Side-chain swaps in a minibinder against a Eubacteriales cyclic nucleotide-binding domain-containing protein

The binder covers a broad surface of its target, a cyclic nucleotide-binding domain-containing protein from Eubacteriales. One part is a run of strands bearing leucine, isoleucine and methionine. Another is a leucine-rich helical face, with a glycine turn and an open strand edge beside it. The binder meets them with a short strand and three helices.

Target sequence: MDSREAAERARLAETFLFRGAPLEAVELARTDPRTLRQENGKGGVIYAPHAFRRCLGVVLEGRVQVNKGALIMSVLEPGDLFGAAALFNDRADYATTLTARAPCRVLLLPQALVEELMGRFPEVGRNYVAYLSGRICFLSGKIDALTAGSAERKVAQYLLSRLEGGWVELDCSAAGLARRLGVSRASLYRALDALAGGGFSGGRADGCRCFSRTRWNRIRKGRD

Starting binder: MRRLSLLGVLRAVYRAGLGGSAMSEKAMREIAEEQKRAEEEDPEEYEEFMEIFRRMAEEEGLV

Structure prediction before any mutation:
Amino acid sequence: MDSREAAERARLAETFLFRGAPLEAVELARTDPRTLRQENGKGGVIYAPHAFRRCLGVVLEGRVQVNKGALIMSVLEPGDLFGAAALFNDRADYATTLTARAPCRVLLLPQALVEELMGRFPEVGRNYVAYLSGRICFLSGKIDALTAGSAERKVAQYLLSRLEGGWVELDCSAAGLARRLGVSRASLYRALDALAGGGFSGGRADGCRCFSRTRWNRIRKGRD
Amino acid sequence: MRRLSLLGVLRAVYRAGLGGSAMSEKAMREIAEEQKRAEEEDPEEYEEFMEIFRRMAEEEGLV
Repeated sequence: MDSREAAERARLAETFLFRGAPLEAVELARTDPRTLRQENGKGGVIYAPHAFRRCLGVVLEGRVQVNKGALIMSVLEPGDLFGAAALFNDRADYATTLTARAPCRVLLLPQALVEELMGRFPEVGRNYVAYLSGRICFLSGKIDALTAGSAERKVAQYLLSRLEGGWVELDCSAAGLARRLGVSRASLYRALDALAGGGFSGGRADGCRCFSRTRWNRIRKGRD
Repeated sequence: MRRLSLLGVLRAVYRAGLGGSAMSEKAMREIAEEQKRAEEEDPEEYEEFMEIFRRMAEEEGLV
């Protein structure tokens, strides 16, 4: 057995998709004529928002950088997957660009092949469902936070709208800001305390203390 | 005048349930510049940025 093939099998078997699945499932994914392999040098594009295929991707070697615009959202390593959440979502554009952060090799499984794997190997189907189910449980917790933290949402949205040069400068009083955002002062202070790192529990002696004295302000470029 | 750090803003954004789709292109460029700075100058801050972004990416189906 080629040692490269053995490493590839092991890589796939460790993914969420093939965990606990028979070797036949892994071999179908590796050997099916629809399976695509890409090798990219550093900087090479794997996926772009308007030039993607509906495939489940597996990083076999190297590292893949996931960008949304200029922002690096993630760096994928061997054994990581991409495209899983979008594979069966017929409304999604692929909103990110995937590039080789280092020379890389990826395996691409087209949607039709993944459908066949799920149909032939119940373990693959269960693994995919378990992945999505986990996402649902996580989203339910996030919905609870959104409901409980409406003041935090309003503050966060305001801060994003005021972002300039890597900072947000606030030019109004806490009372003025609370009125502007339609939240209570108590809710505003809780939101601002969360913004200051969440652990500043003693800072209400003067109403602006938690707002102004976070160590986050000392980190800002150019003031050091 | 008071200033708030970008990482603090990102924590608030994430805790509020807002994803990357709530960020304008301008905001994303600002954040990307700070991400680059942190990668070179503050490994602990960088790891915190990357954890937030990784979770956003997973939640929004970007990976």

Every structure and outcome here is computed, so statements about binding describe the predicted quality of an interface and rest on no experiment. Each variant is made from and compared with the reference, the best design up to that point. The binder has 63 residues, and every residue named with a higher number is the target's.

R3H/I31L is about as likely to bind as the starting design, by the model. On the binder's strand, histidine keeps the contact with target W167 but loses the arginine's salt bridge to E169. In the second helix, leucine only grazes target L71, where isoleucine rests against it. The binder shifts, and neither swap is kept.

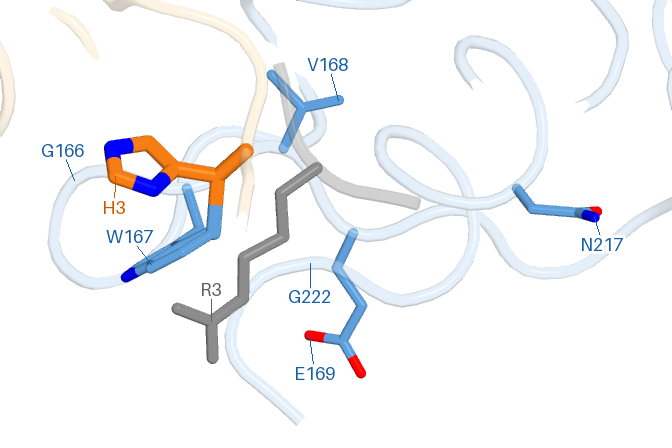
R3H near target W167 and E169, with the old side chain in gray, the new one in orange and target residues in blue. The close-ups each come from a single predicted structure, whose polar contacts are dashed; a bond that most other predictions lack is treated as absent in the text.

L4I leaves predicted binding essentially unchanged. This strand residue keeps its backbone hydrogen bond to target V168 and its contact with L159, and the branched isoleucine also reaches L170. Either hydrophobic side chain seems to serve, and the reference stays.

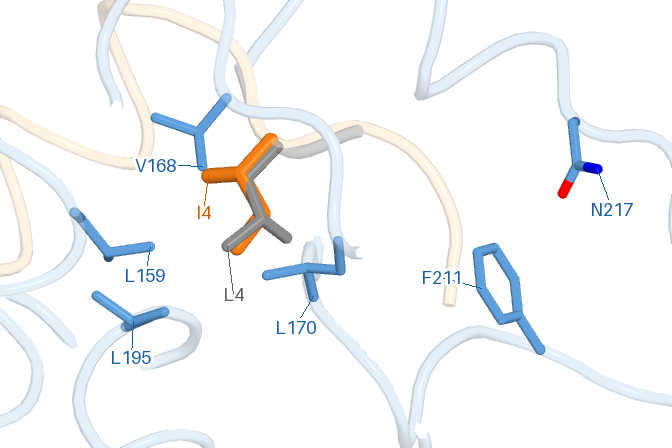
L4I beside target L159, V168 and L170.

R15V is neither a better nor a poorer predicted binder. The first helix gives up a salt bridge to target E152, while valine settles against L195, F211 and I219. The nonpolar contacts may offset the lost charge pair. The swap is not kept.

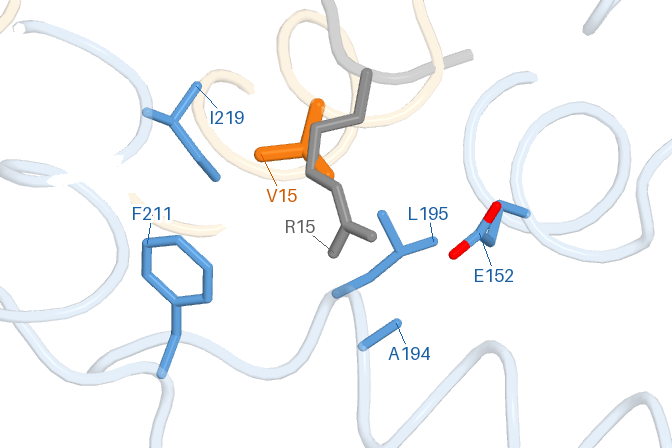
R15V among target E152, L195, F211 and I219.

L4I/F53L is a better predicted binder and becomes the reference. I4 now lies against target L159, L170 and L195, and L53 in the third helix meets L71 and M73, as phenylalanine does. The binder shifts, bringing its L6 onto target G166 and W167 and its V9 onto L160. Since L4I alone makes little difference, the gain probably comes from F53L or from the pairing. A smaller side chain at position 53 may let the binder seat more comfortably.

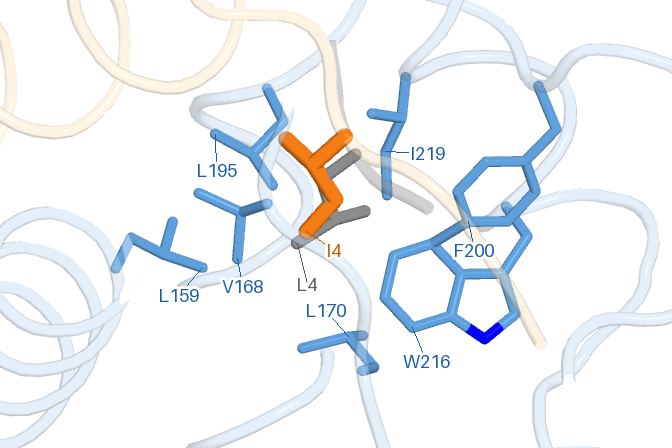
L4I with target L159, V168, L170 and L195.

With Q35L, the design is far less likely to bind, by the model. In the second helix, Q35 lies against target I72 and hydrogen-bonds to its backbone. Leucine is similar in size but cannot make that bond, which may be part of why the variant has no reliable placement on the target.

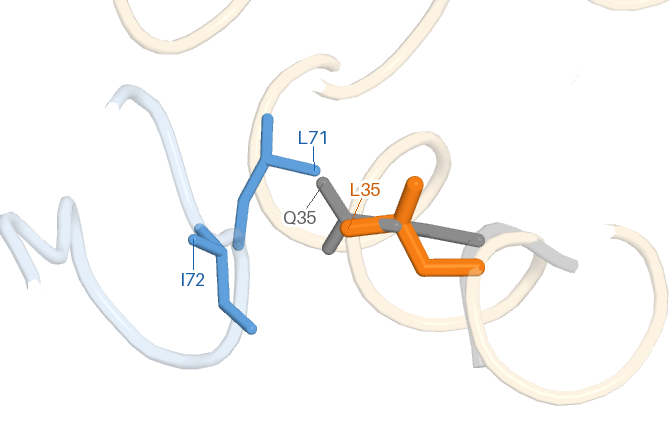
Q35L, overlaid on the reference pose, near target L71 and I72.

R2K/R15S comes out level with the reference in predicted binding. Lysine loses the arginine's contact with target W216 but retains the strand's hydrogen bond to L170, which uses only backbone atoms. Serine gives up the contact that R15 makes with A194 in this reference and just brushes A145. Neither arginine appears essential, and the reference is unchanged.

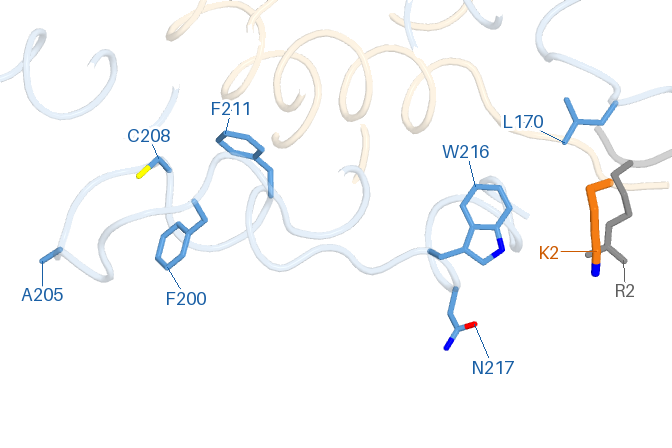
R2K near target L170, F211 and W216.

A32Y/V63H is a much poorer predicted binder. In the reference, the small A32 of the second helix sits against target A70 and L71, and the terminal V63 rests on V66, L76 and F82. Both swaps put larger, more polar rings into nonpolar sites, and either could explain why no dependable complex emerges.

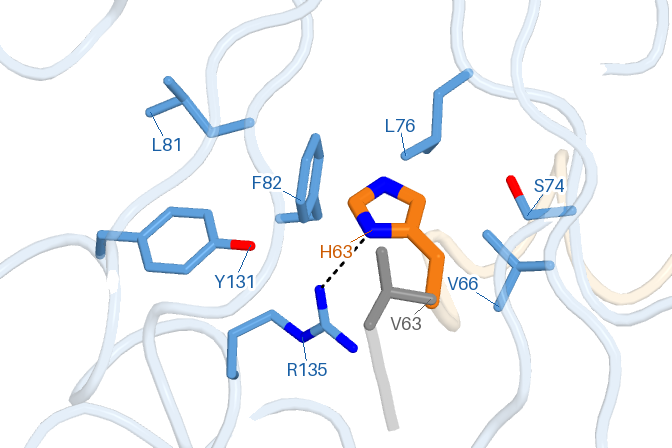
V63H among target V66, L76 and F82.

G17W makes a poorer predicted binder. G17, in the loop after the first helix, only skims target K142 and L146, and with tryptophan there the binder's position becomes uncertain. The loop may need glycine's flexibility or lack room for the ring, but the contacts do not settle this.

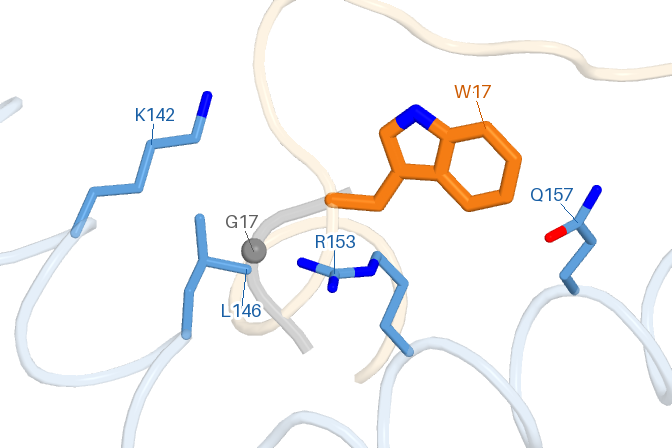
G17W near target K142, L146, R153 and Q157.

By the model, S5D/A32I is far less likely to bind. The binder's S5 lies against target W167, where aspartate would introduce a charge, and isoleucine adds branched bulk facing A70 and L71. The variant has no trustworthy pose. Crowding at position 32 would also fit the tyrosine result, though neither variant isolates it.

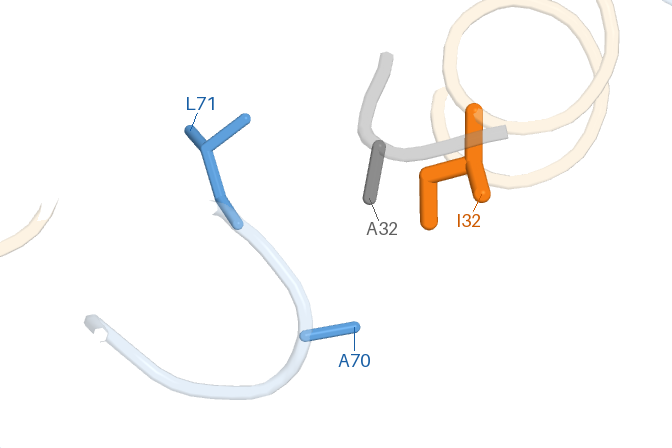
A32I, overlaid on the reference pose, beside target A70 and L71.

R15M/Q35L is also a far poorer predicted binder, with no well-defined placement. It replaces the arginine resting on target A194 and again removes the amide that bonds to I72. Q35L does comparable harm alone, so methionine need not be at fault.

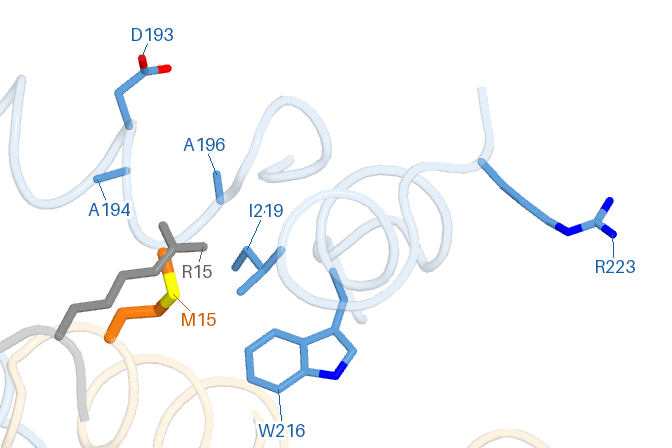
R15M near target A194, W216 and I219.

S5A/L6P is much less likely to bind, by the model, and its pose is unresolved. Alanine removes a hydroxyl beside target W167. Proline replaces the leucine that starts the first helix against L163, G166 and W167. Its ring restricts the backbone and leaves no amide hydrogen, which may suit this close approach to the target's turn badly.

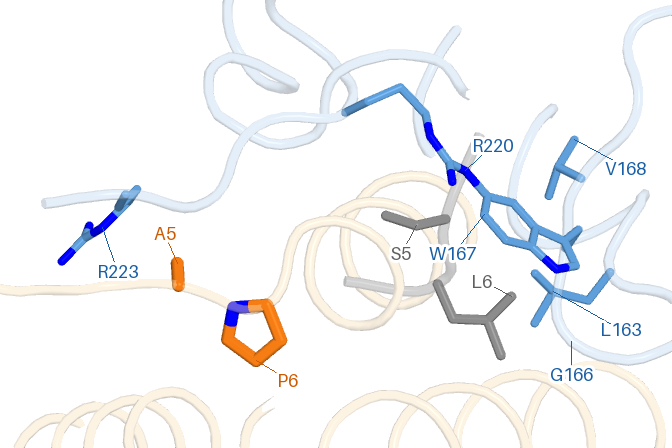
S5A and L6P, overlaid on the reference pose, near target L163, G166 and W167.

L6P/A32R likewise gives a far poorer predicted binder that cannot be placed with confidence. Proline again faces the turn at target G166, and a long, charged arginine replaces the methyl group against A70 and L71. Both are plausible causes, and their effects cannot be separated.

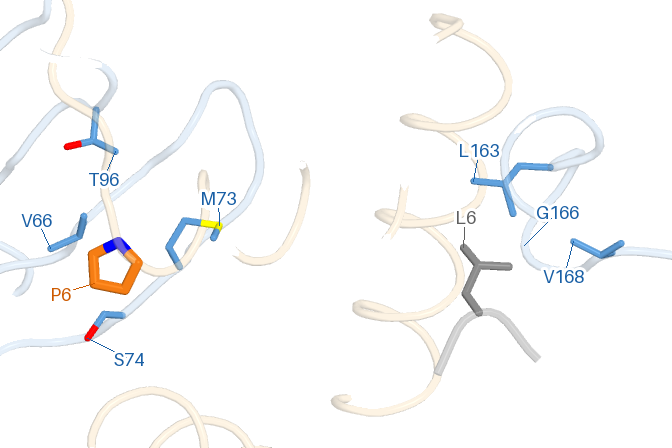
L6P, overlaid on the reference pose, with target L163, G166 and V168.

R15K/E39W is far less likely to bind, by the model. Lysine preserves the charge near target A194, whereas tryptophan cannot form the salt bridge from the binder's E39 to target R101. No reliable pose remains. Because position 15 tolerates valine and serine, E39W is the likelier cause, through lost charge or added bulk.

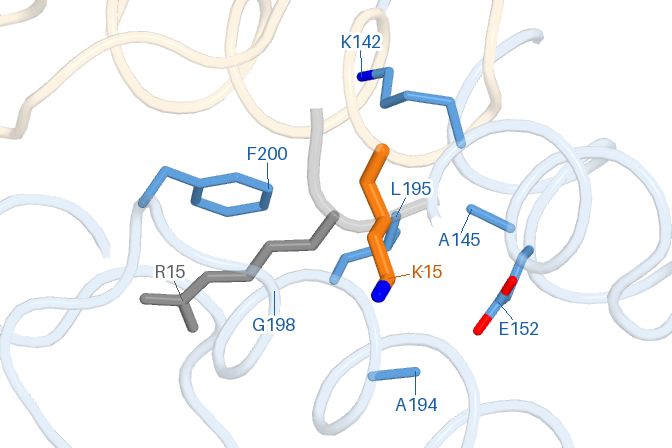
R15K near target E152, A194 and L195.

M23F/Q35I is about as good a predicted binder as the reference and is not kept. In the binder's loop, phenylalanine retains the contact with target L160 and also reaches L71. I35 loses the hydrogen bond to I72 and hardly meets the target, and A32 leaves A70 and L71. Meanwhile the binder's L6 gains a backbone hydrogen bond to G166, and V63 gains them to G83 and Y94. The glutamine's bond is thus dispensable in this setting, perhaps because the new contacts compensate or because isoleucine fits where leucine does not.

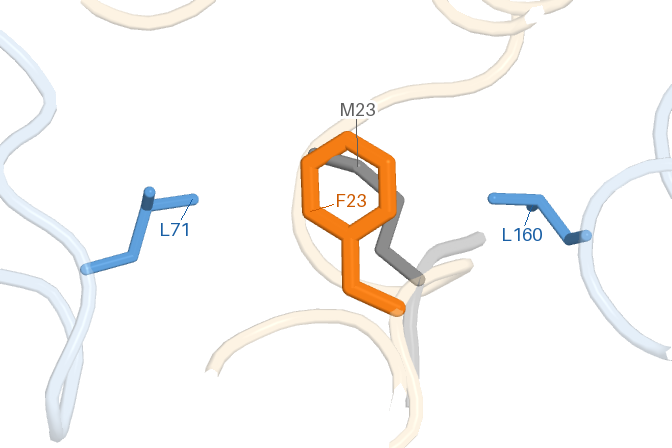
M23F with target L71 and L160.

R54I/A57P is a poorer predicted binder. In the reference, both third-helix residues engage target M73, R54 through a backbone hydrogen bond and A57 through packing. I54 instead touches S74, and P57 makes no lasting contact. The binder shifts, its E59 leaves target F138, and its L62 loses a hydrogen bond to T96. Proline may distort the helix, though it is not tested alone.

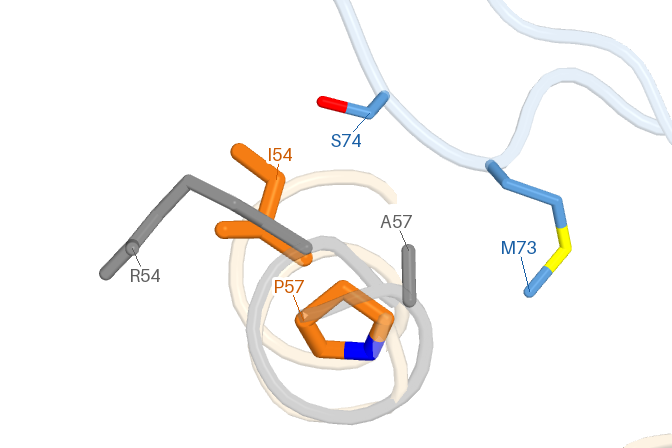
R54I and A57P beside target M73 and S74.

With E48Q/A57Q, binding is less likely, by the model. Position 48 has no stable contact with the target before or after. Q57 stays on target M73 and adds a hydrogen bond to S74, but the binder moves and its R11 loses a hydrogen bond to the backbone of L195. The longer side chain may cost more in overall fit than its new bond returns.

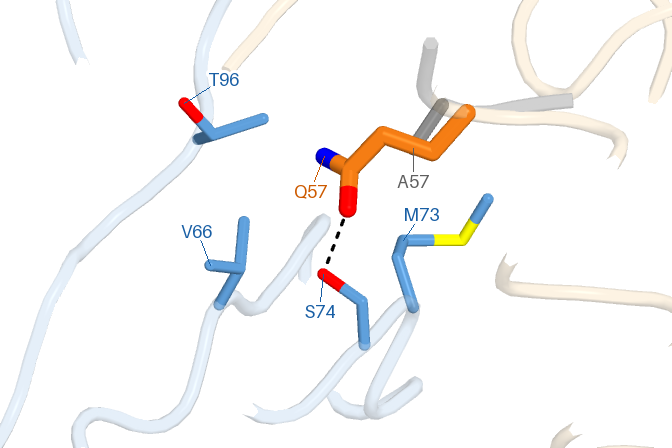
A57Q near target M73, S74 and T96.

L6A is a far better predicted binder and becomes the reference. Alanine gives up target W167, stays against L163 and G166, and forms a backbone hydrogen bond with G166. The binder's E34 also reaches G166. Trimming the side chain probably lets the backbone draw closer to the turn. The gain comes even though R3 loses its salt bridge to E169 and R11 its bond to L195.

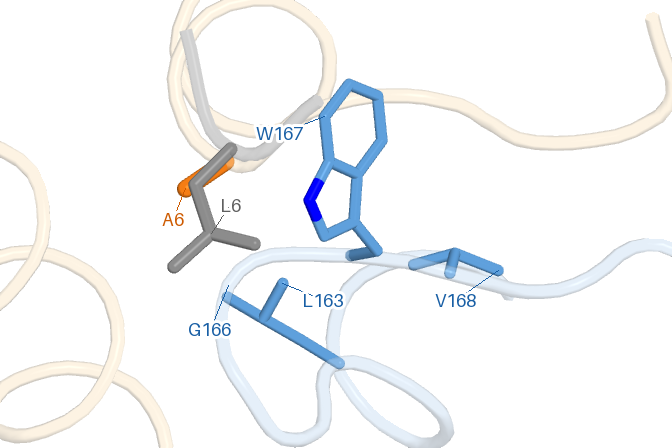
L6A beside target L163, G166 and W167.

M1G/G20V is more likely to bind, by the model, and both swaps are kept. M1 has no consistent contact, and glycine there only grazes target L170. In the loop, G20 merely brushes K68, while valine rests against both K68 and M73. That added nonpolar contact is the more plausible source of the gain, although the swaps are not tested apart.

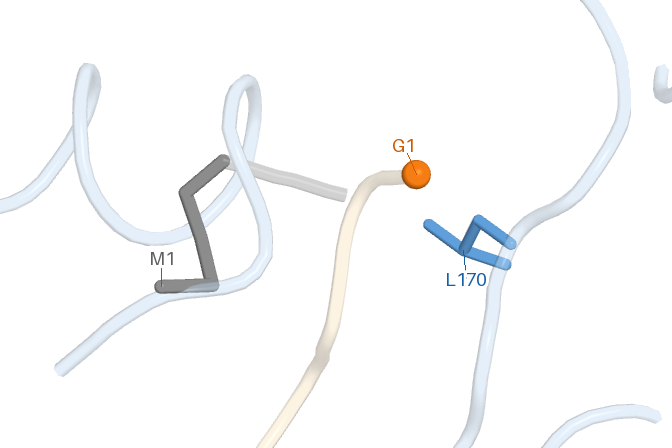
M1G near target L170, with the earlier binder overlaid on the variant's pose.

The best design overall carries M1G/L4I/L6A/G20V/F53L. It is a far better predicted binder than the start, and its interface is modelled with confidence.

Final binder: GRRISALGVLRAVYRAGLGVSAMSEKAMREIAEEQKRAEEEDPEEYEEFMEILRRMAEEEGLV

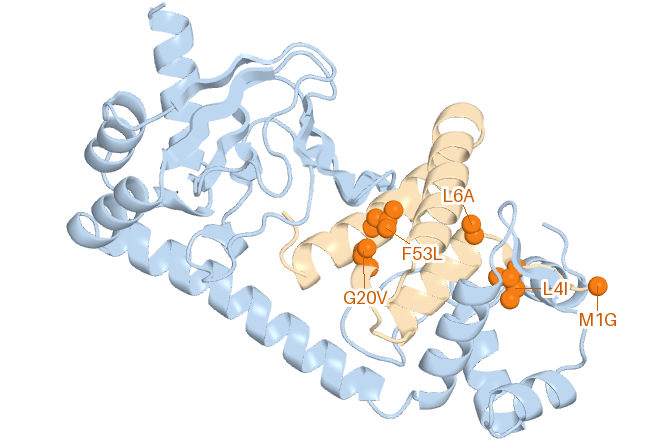
The whole final complex, with the target in pale blue, the binder in pale orange and side chains that differ from the start as orange spheres.

The predictions favor a binder whose backbone lies close along the target's turn and strand edge, with positions 2, 4 and 6 hydrogen-bonded to L170, V168 and G166. Alanine at 6 is the clearest single preference, and position 4 takes leucine or isoleucine. The binder's nonpolar V9, A12, V13 and M23 cover the neighboring helical face, while position 15 is tolerant and the salt bridges from positions 3 and 15 appear optional.

Along target K68 to S74, the predictions favor modest nonpolar side chains: valine at 20, leucine at 53, and alanine at 32 and 57. They also favor glutamate at 39, opposite R101. All of these preferences rest on paired swaps. Glutamine at 35, bonded to the I72 backbone, and glycine at 17 are the safer choices, since Q35L and G17W each weaken predicted binding alone. With less certainty, the things to avoid are proline at 6 or 57, bulk at 32, and a polar ring at 63, where valine meets target L76 and F82.